Mutating a minibinder against a YlxP-like protein

The starting design is a 68-residue minibinder that rests its first and second helices against a YlxP-like protein from unclassified Acidobacteriota. All structures and binding effects described here come from a structure prediction model, and none from laboratory measurement.

Target sequence: MFVAIVCCELHLPHAGSLKSKRRVVRSLLDRLHERARVSVAETAFHDLHQRAEIGIAAVAAQAGGLERLCDELRRLVEAEPEAVVTRWDAQLLEEAP

Starting binder sequence: NSFLSEEEAERAKRIAKKLFDKERKYAKREGEDSVSKEELKEYARNVFQGEVPDSIIEEALEEYLKEN

Predicted complex (target, then binder):
């Protein structure tokens, strides 16, 4: 069994309020979740209107499948016009039964 | 005293170039003619929160403009 854990930091140059930031972040979380069966959440900087951290977790039987998924999800987040990815840390962990 | 290794400087330039591209595309979508060099540098300063010297941001901008 393989597990992927991603920590992604974002900067939102045009977000002028927490409301506008949360709209962009919520949209990203929804798109990530819809693209794949992943757990997603905003994990830090909840009180900052121009900064966010997103956590992503996924499981699969094969490491290569998770690597391709993480690359796809990174492309999805990087395509968001309202945000700049300033950090993308992905870890792949093998867990034996 | 912001002091960056060569590796940190190259990473910062990659992030800045992505930011410059997004800001120019954002301005075009909003119907504006262009984004000035000073505006792009200010966005980069904000993204890096003062952790990256202006000289590195200026290098990234000049490289970006030659590529685009």
């Amino acid at each position: 069994m393989f597990v992927a854990i991603v920590c992604c930091e974002l900067h939102l140059p045009h977000a002028g309020s927490l409301k506008s930031k949360r709209r962009v972040v919520r949209s990203l979380l929804d798109r990530l979740h819809e693209r794949a069966r992943v757990s997603v959440a905003e994990t830090a900087f909840h009180d900052l209107h121009q900064r966010a951290e997103i956590g992503i977790a996924a499981v699969a039987a094969q490491a290569g499948g998770l690597e391709r998924l993480c690359d796809e999800l990174r492309r999805l987040v990087e395509a968001e016009p309202e945000a700049v990815v300033t950090r993308w840390d992905a870890q792949l962990l093998e867990e034996a039964p | 005293n912001s002091f960056l290794s060569e590796e940190e400087a190259e990473r910062a330039k990659r992030i800045a170039k992505k930011l410059f591209d997004k800001e120019r595309k954002y301005a075009k979508r909003e119907g504006e003619d262009s984004v000035s060099k000073e505006e792009l540098k200010e966005y980069a300063r904000n993204v890096f929160q003062g952790e990256v010297p202006d000289s590195i941001i200026e290098e990234a901008l000049e490289e970006y403009l030659k590529e685009n």

Along the binder's first helix, R11 hydrogen-bonds to the backbone of target T86, while I15 and L19 lie against the target's strand residues T86 and V84, respectively. Binder K18 forms a salt bridge with target E78, close to the like charge of target R74, and binder K22 hydrogen-bonds to the target backbone at E78, E80 and A83. Binder E23 touches the target's loop residues P13 and H14, hydrogen-bonding to the histidine, which binder Y26 also meets. From the second helix, Y43 leans on that same loop and V47 on target H11.

Each trial mutates the template, meaning the best design so far.

Trial 1 makes the mutations E23→A and Q49→E. Carrying them, the binder is predicted to interact far more weakly than the template does. Alanine cannot keep the hydrogen bond to target H14, and position 49, which only grazed target R51, becomes negative. The variant has no reliable placement on the target, so neither change can be singled out.

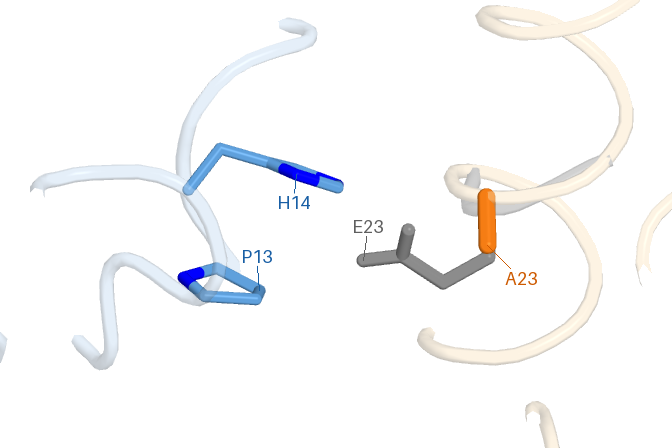
E23→A overlaid on the template's pose, with the old side chain gray, the new one orange, and target P13 and H14 blue. Only one of the repeated predictions is pictured each time, with dashes for its possible hydrogen bonds; the text follows the consensus of the predictions, so the two can differ.

Trial 2 brings I15→W and Y26→Q, and predicted binding deteriorates sharply. A bulky indole replaces the isoleucine against target T86, and the aromatic ring beside target H14 disappears. Crowding or lost packing could be responsible, though the modelled complex is too uncertain to tell.

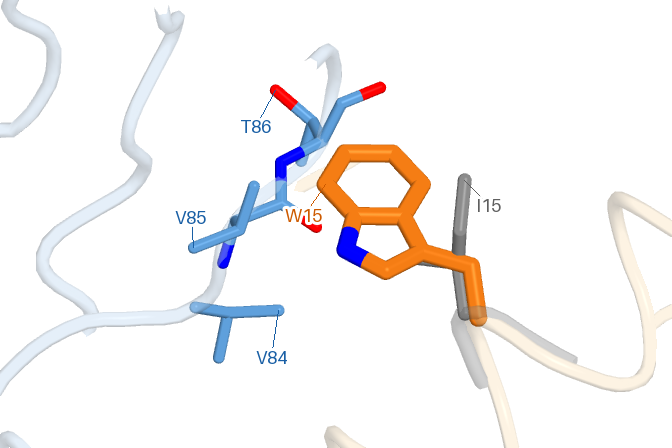
I15→W overlaid on the template's pose, near target V84, V85 and T86.

In trial 3, R11→K and L19→A are expected to make the binder far inferior to the template. Lysine keeps the charge but has less reach toward the backbone of target T86, while alanine removes most of the nonpolar surface that covered target V84. No dependable pose emerges to show which matters more.

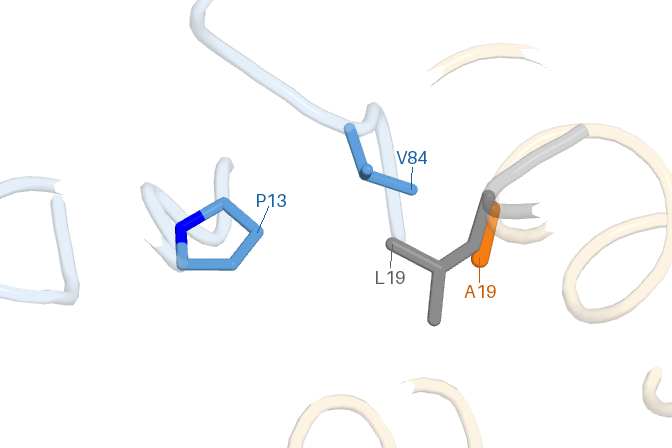
L19→A beside target P13 and V84.

When trial 4 introduces Y26→L and Y43→I, the modelled complex is much weaker. Both tyrosines lay against target H14, with Y43 also covering target P13. The new arrangement is uncertain, but branched aliphatic side chains may be poor substitutes for flat rings around a histidine and a proline.

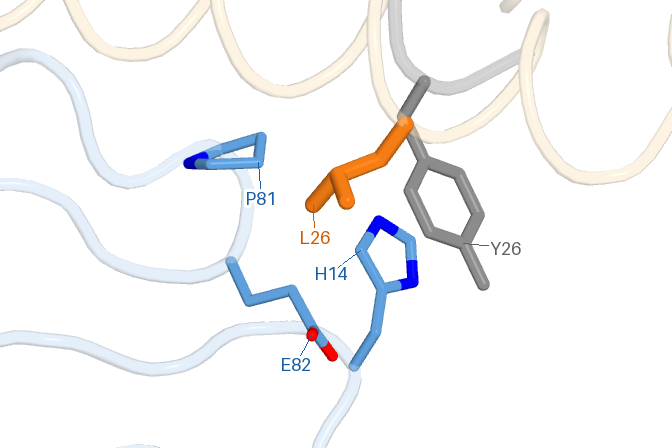
Y26→L with target H14, P81 and E82.

Carrying Y43→L and N46→Y in trial 5, the binder forms a far weaker predicted interaction than the template. The ring against target P13 and H14 is removed, and another appears where asparagine brushed target H11. It apparently cannot compensate, although the model offers no trustworthy contacts to examine.

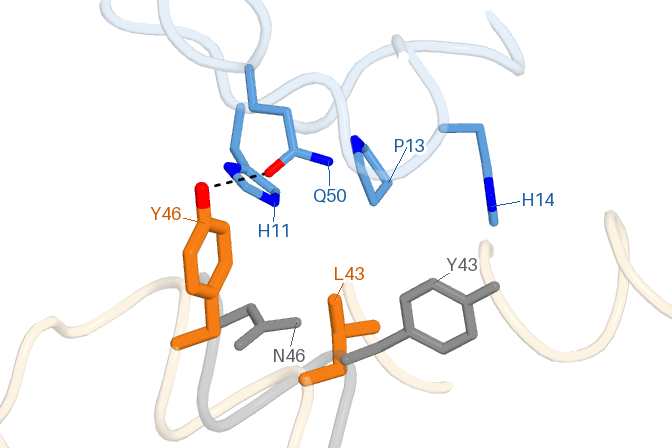
Y43→L and N46→Y with target H11, P13, H14 and Q50.

After I15→F and N46→E in trial 6, computed binding falls steeply. As in trial 2, an aromatic group replaces the compact isoleucine on target T86, so that spot may have limited room. However, the new charge near target H11 could equally contribute, and the binder's position is unresolved.

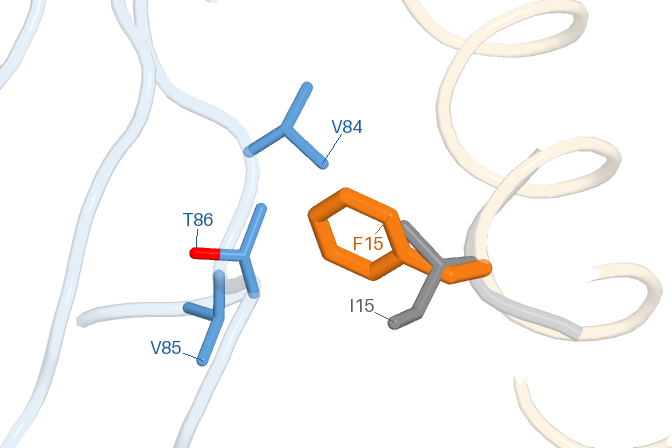
I15→F overlaid on the template's pose, near target V84, V85 and T86.

In trial 7, E32→K and V47→M are predicted to make the binder far superior to the template. Valine reached only target H11, whereas the longer, flexible methionine spans target H11, V84 and T86. Elsewhere, binder L19 gains packing against target P13, and binder N46 a hydrogen bond to target Q50. Position 32 sits in a binder loop and has no lasting target contact before or after. Fuller coverage of the target's strands by methionine is therefore the likelier explanation, though the trial does not isolate it. Both mutations enter the template.

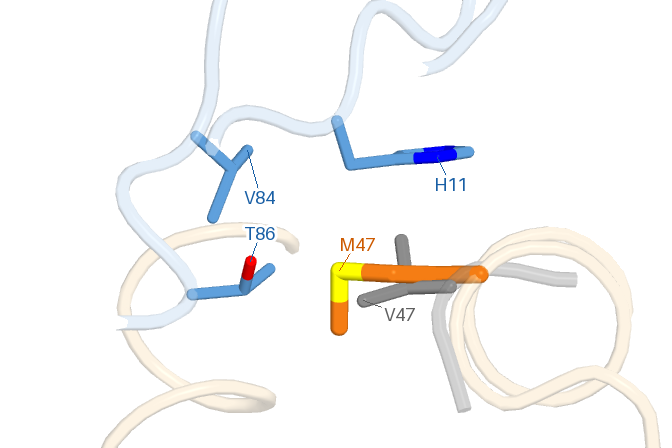
V47→M with target H11, V84 and T86.

When trial 8 introduces E23→K and Y26→R, the predicted complex is much weaker than the new template's. Both original residues touched target H14, and both replacements are long and positive. Concentrating such charge beside this loop may be unfavorable, but there is no reliable pose to confirm it.

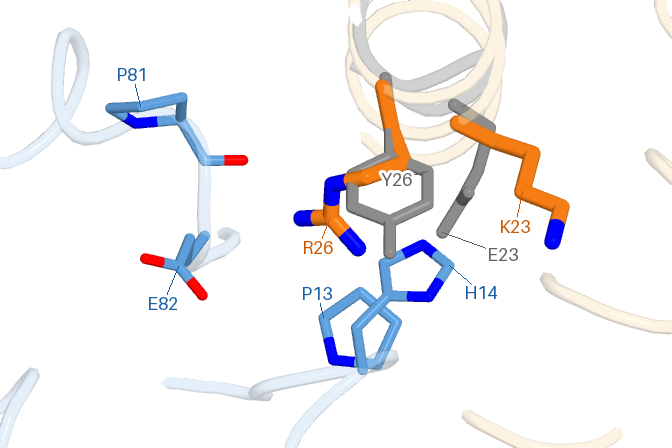
E23→K and Y26→R overlaid on the template's pose, with target P13, H14, P81 and E82.

With K22→M and Y43→L in trial 9, the binder's modelled interaction is far weaker than the template's. Methionine lies against target P13, E82, A83 and V84, but cannot donate lysine's hydrogen bonds to the backbone of target E78, E80 and A83. Leucine loses tyrosine's contact with target H14. Binder R29 gains a salt bridge to target E82, binder Q49 hydrogen-bonds to target R51, and binder K18 no longer sits near target R74. These apparent benefits seem unable to repay the lost backbone bonds and ring packing.

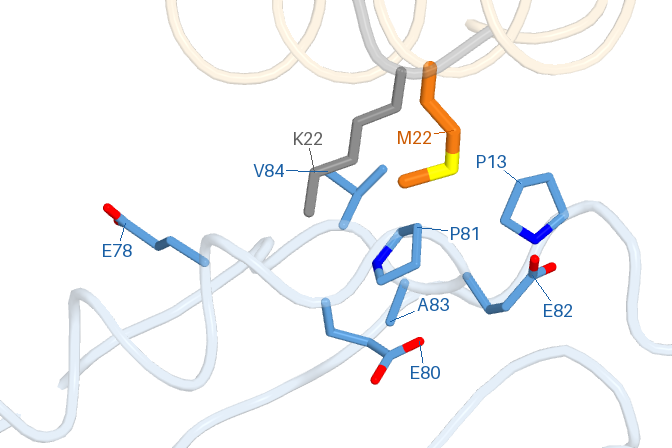
K22→M among target P13, E78, E80, E82, A83 and V84.

Trial 10 makes Y43→F and N46→L, and expected binding deteriorates greatly. Phenylalanine retains the ring that met target H14 but lacks the hydroxyl, and leucine cannot hydrogen-bond to target Q50. The docking is uncertain, yet the result suggests that at least one of these polar groups is useful.

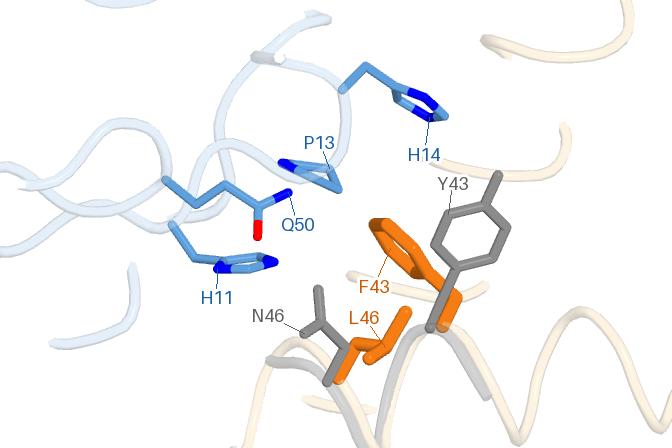
Y43→F and N46→L overlaid on the template's pose, with target H11, P13, H14 and Q50.

In trial 11, L19→M and M47→P leave the binder far inferior to the template in predicted binding. Proline cannot match methionine's reach across target H11, V84 and T86, and it tends to disrupt helices. Without a credible pose, the effect of replacing leucine against target P13 and V84 remains unknown.

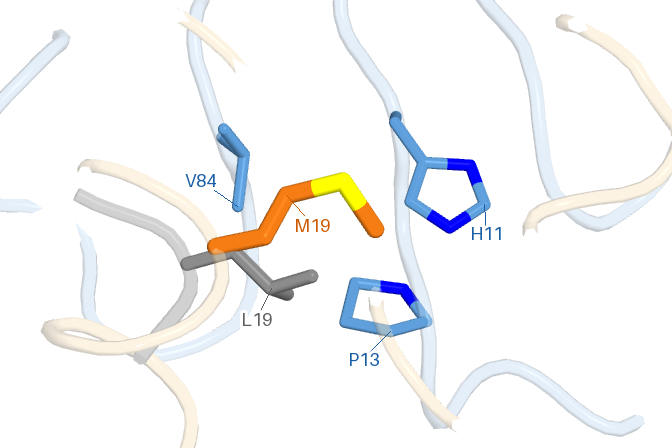
L19→M with target H11, P13 and V84.

When trial 12 introduces Y26→F and M47→Y, the computed complex is much weaker. The ring beside target H14 loses its hydroxyl, and a rigid ring replaces the methionine on the target's strands. Tyrosine may follow that surface less easily, though the model settles on no convincing arrangement.

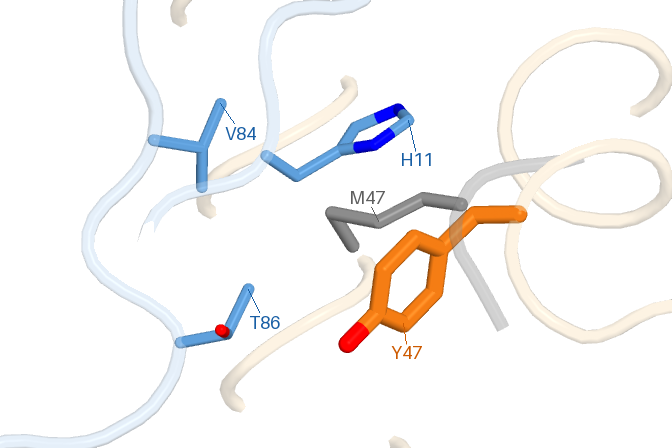
M47→Y with target H11, V84 and T86.

Carrying K22→T and M47→S in trial 13, the binder is expected to hold the target far more weakly than the template does. Threonine is probably too short to reach the target backbone around E80, and serine offers little surface to target H11, V84 and T86. The variant's own contacts cannot be assigned with confidence.

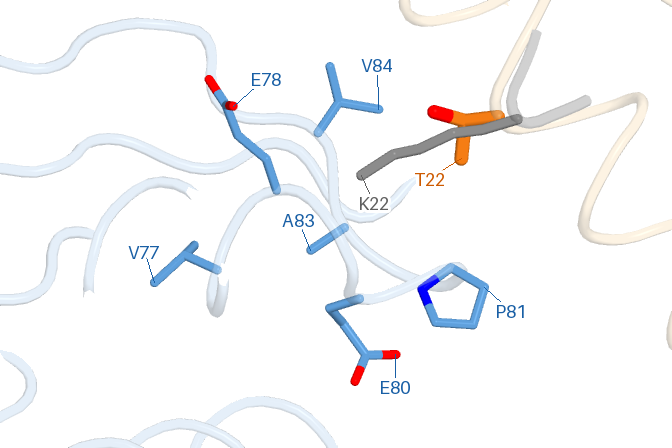
K22→T with target V77, E78, E80, P81, A83 and V84.

After E23→A and K25→A in trial 14, predicted binding improves. Glutamate had packed against target P13 and H14 and hydrogen-bonded to the histidine, which alanine merely brushes. Binder Y43 now supplies a hydrogen bond to target H14, and binder R29 forms a salt bridge with target E82. Position 25 makes no persistent target contact in either form. Trimming these side chains may let their neighbors settle more favorably. Notice that E23→A also appeared in trial 1, with another partner and template, so a pair's outcome is no verdict on either member. Both alanines join the template.

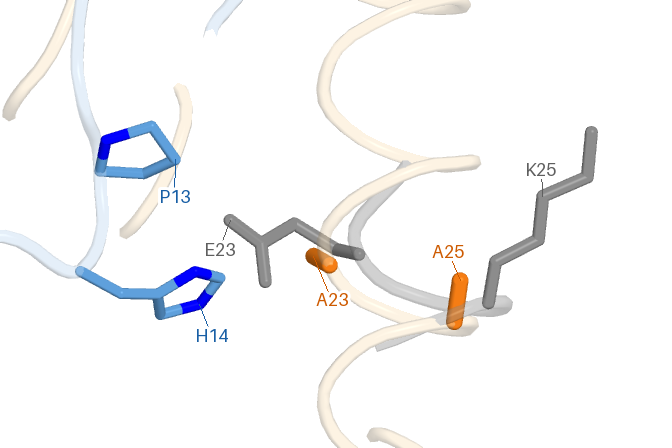
E23→A and K25→A with target P13 and H14.

In trial 15, L19→P and R29→K are predicted to make the binder far inferior to this template. Proline probably distorts the first helix where leucine covered target P13 and V84. Lysine could in principle still pair with target E82, but the pose is too doubtful to say.

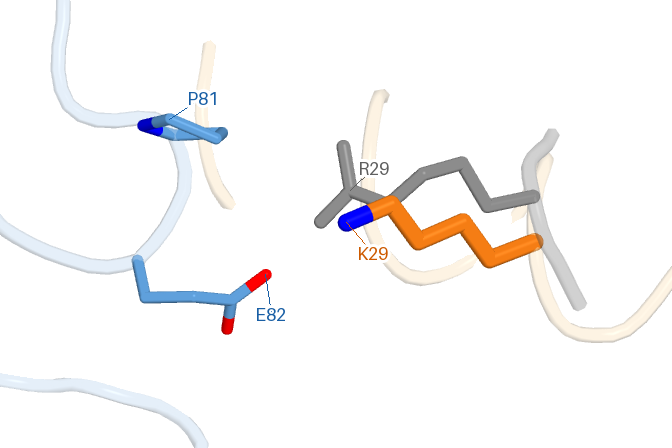
R29→K overlaid on the template's pose, near target P81 and E82.

When trial 16 introduces R11→Y and M47→R, the modelled complex is much weaker. Tyrosine preserves the hydrogen bond to the backbone of target T86, while arginine at 47 touches target H11 but gives up target V84 and T86. Binder K18 trades its salt bridge with target E78 for contact with target V84 and a hydrogen bond to the backbone of target V85, and binder K22 meets target P81. A charged group plausibly suits methionine's patch poorly, though either mutation could drive the rearrangement.

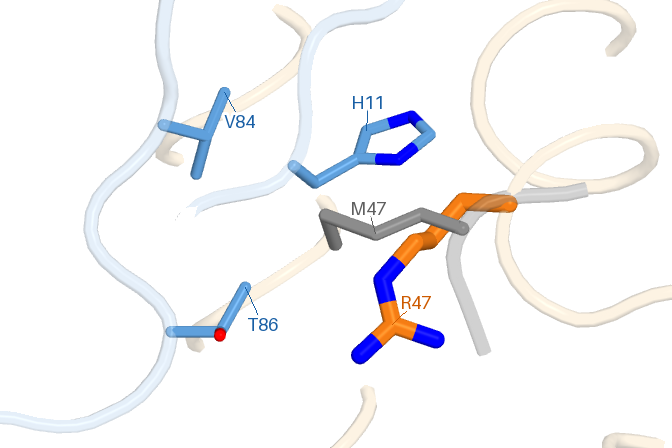
M47→R with target H11, V84 and T86.

Bearing K22→H and A23→L in trial 17, the binder has a far weaker computed interaction than the template. Histidine lacks the reach and dependable positive charge that lysine presented to the target backbone, and leucine adds bulk beside target H14. Either might hurt, and no reliable placement distinguishes them.

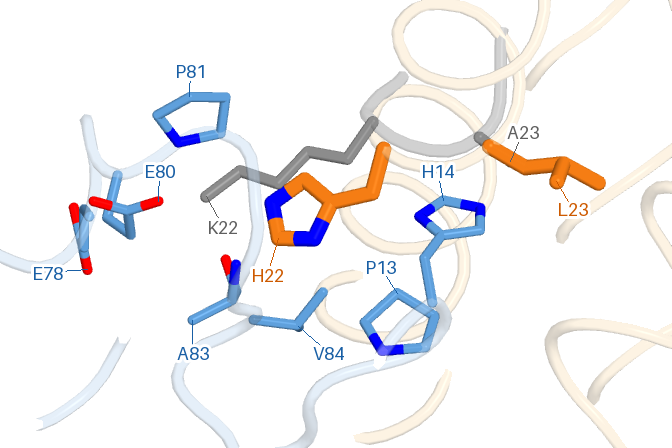
K22→H and A23→L overlaid on the template's pose, with target P13, H14, E78, E80 and A83.

Trial 18 combines L19→M and M47→D, and predicted binding drops heavily. Short, charged aspartate would be costly to bury against target V84 and T86. The binder's position is again uncertain, and because L19→M has only appeared alongside a change at 47, its own effect stays open.

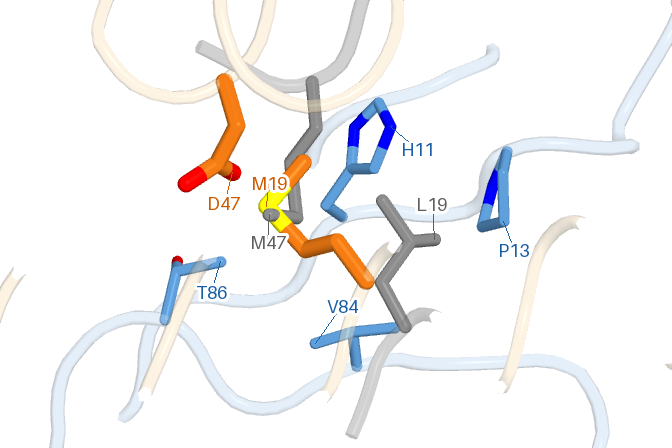
M47→D and L19→M with target H11, P13, V84 and T86.

In trial 19, Y26→R and M47→F are expected to make the binder far inferior to the template. The binder adopts a different pose. In place of tyrosine's contact with target H14, arginine lies against target A44 and F45 and forms a salt bridge with target E53. Phenylalanine meets target I5, T43, G55, I56 and A57, away from methionine's patch. These contacts look reasonable and do not themselves explain the decline, but the move suggests a poorer fit at the original site.

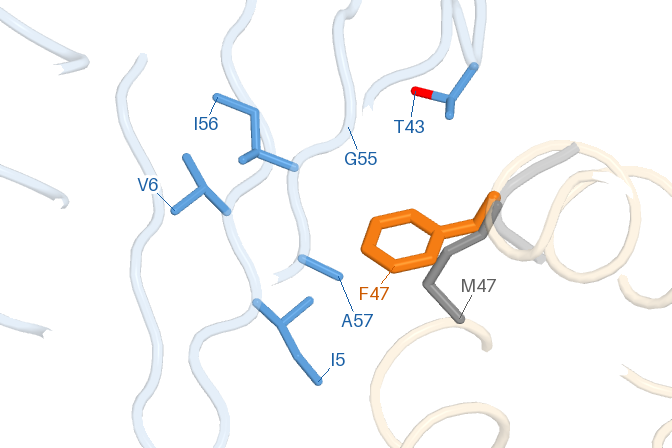
M47→F with the old binder overlaid on the new pose, near target I5, T43, G55, I56 and A57.

The best design overall is the template from trial 14, carrying E23→A, K25→A, E32→K and V47→M. It is predicted to bind far better than the starting design, and its interface is modelled with confidence.

Final binder sequence: NSFLSEEEAERAKRIAKKLFDKARAYAKREGKDSVSKEELKEYARNMFQGEVPDSIIEEALEEYLKEN

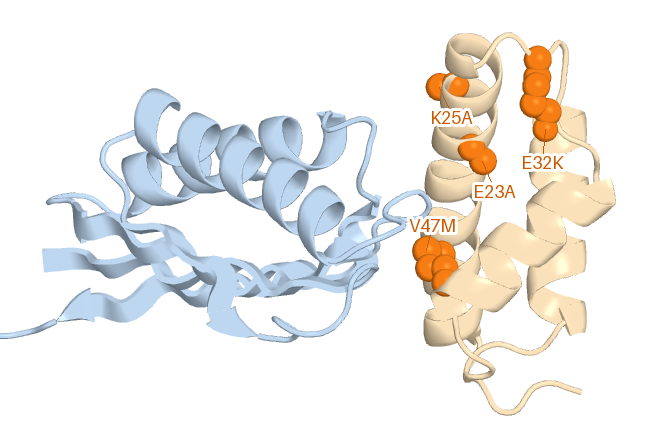
The final complex, with the target pale blue, the binder pale orange, and side chains that differ from the start as orange spheres.

Against this target, the predictions favor nonpolar, nonaromatic side chains over the strands: binder M47 across target H11, V84 and T86, supported by binder I15 and L19. Around target P13 and H14, they favor tyrosines at binder positions 26 and 43, with a small residue at 23 in the final context. Polar contacts complete the interface, with binder K22 bonding to the backbone of target E78, E80 and A83, binder K18 and R29 pairing with target E78 and E82, binder R11 reaching the backbone of target T86, and binder N46 meeting target Q50.

The predictions argue against proline in the contacting helices, aromatic bulk at binder position 15, replacing K22 or either interface tyrosine, and short, charged or aromatic residues at 47. Since every mutation was tried with a partner, these preferences are best supported where the same pattern recurs, at binder positions 22, 26, 43 and 47.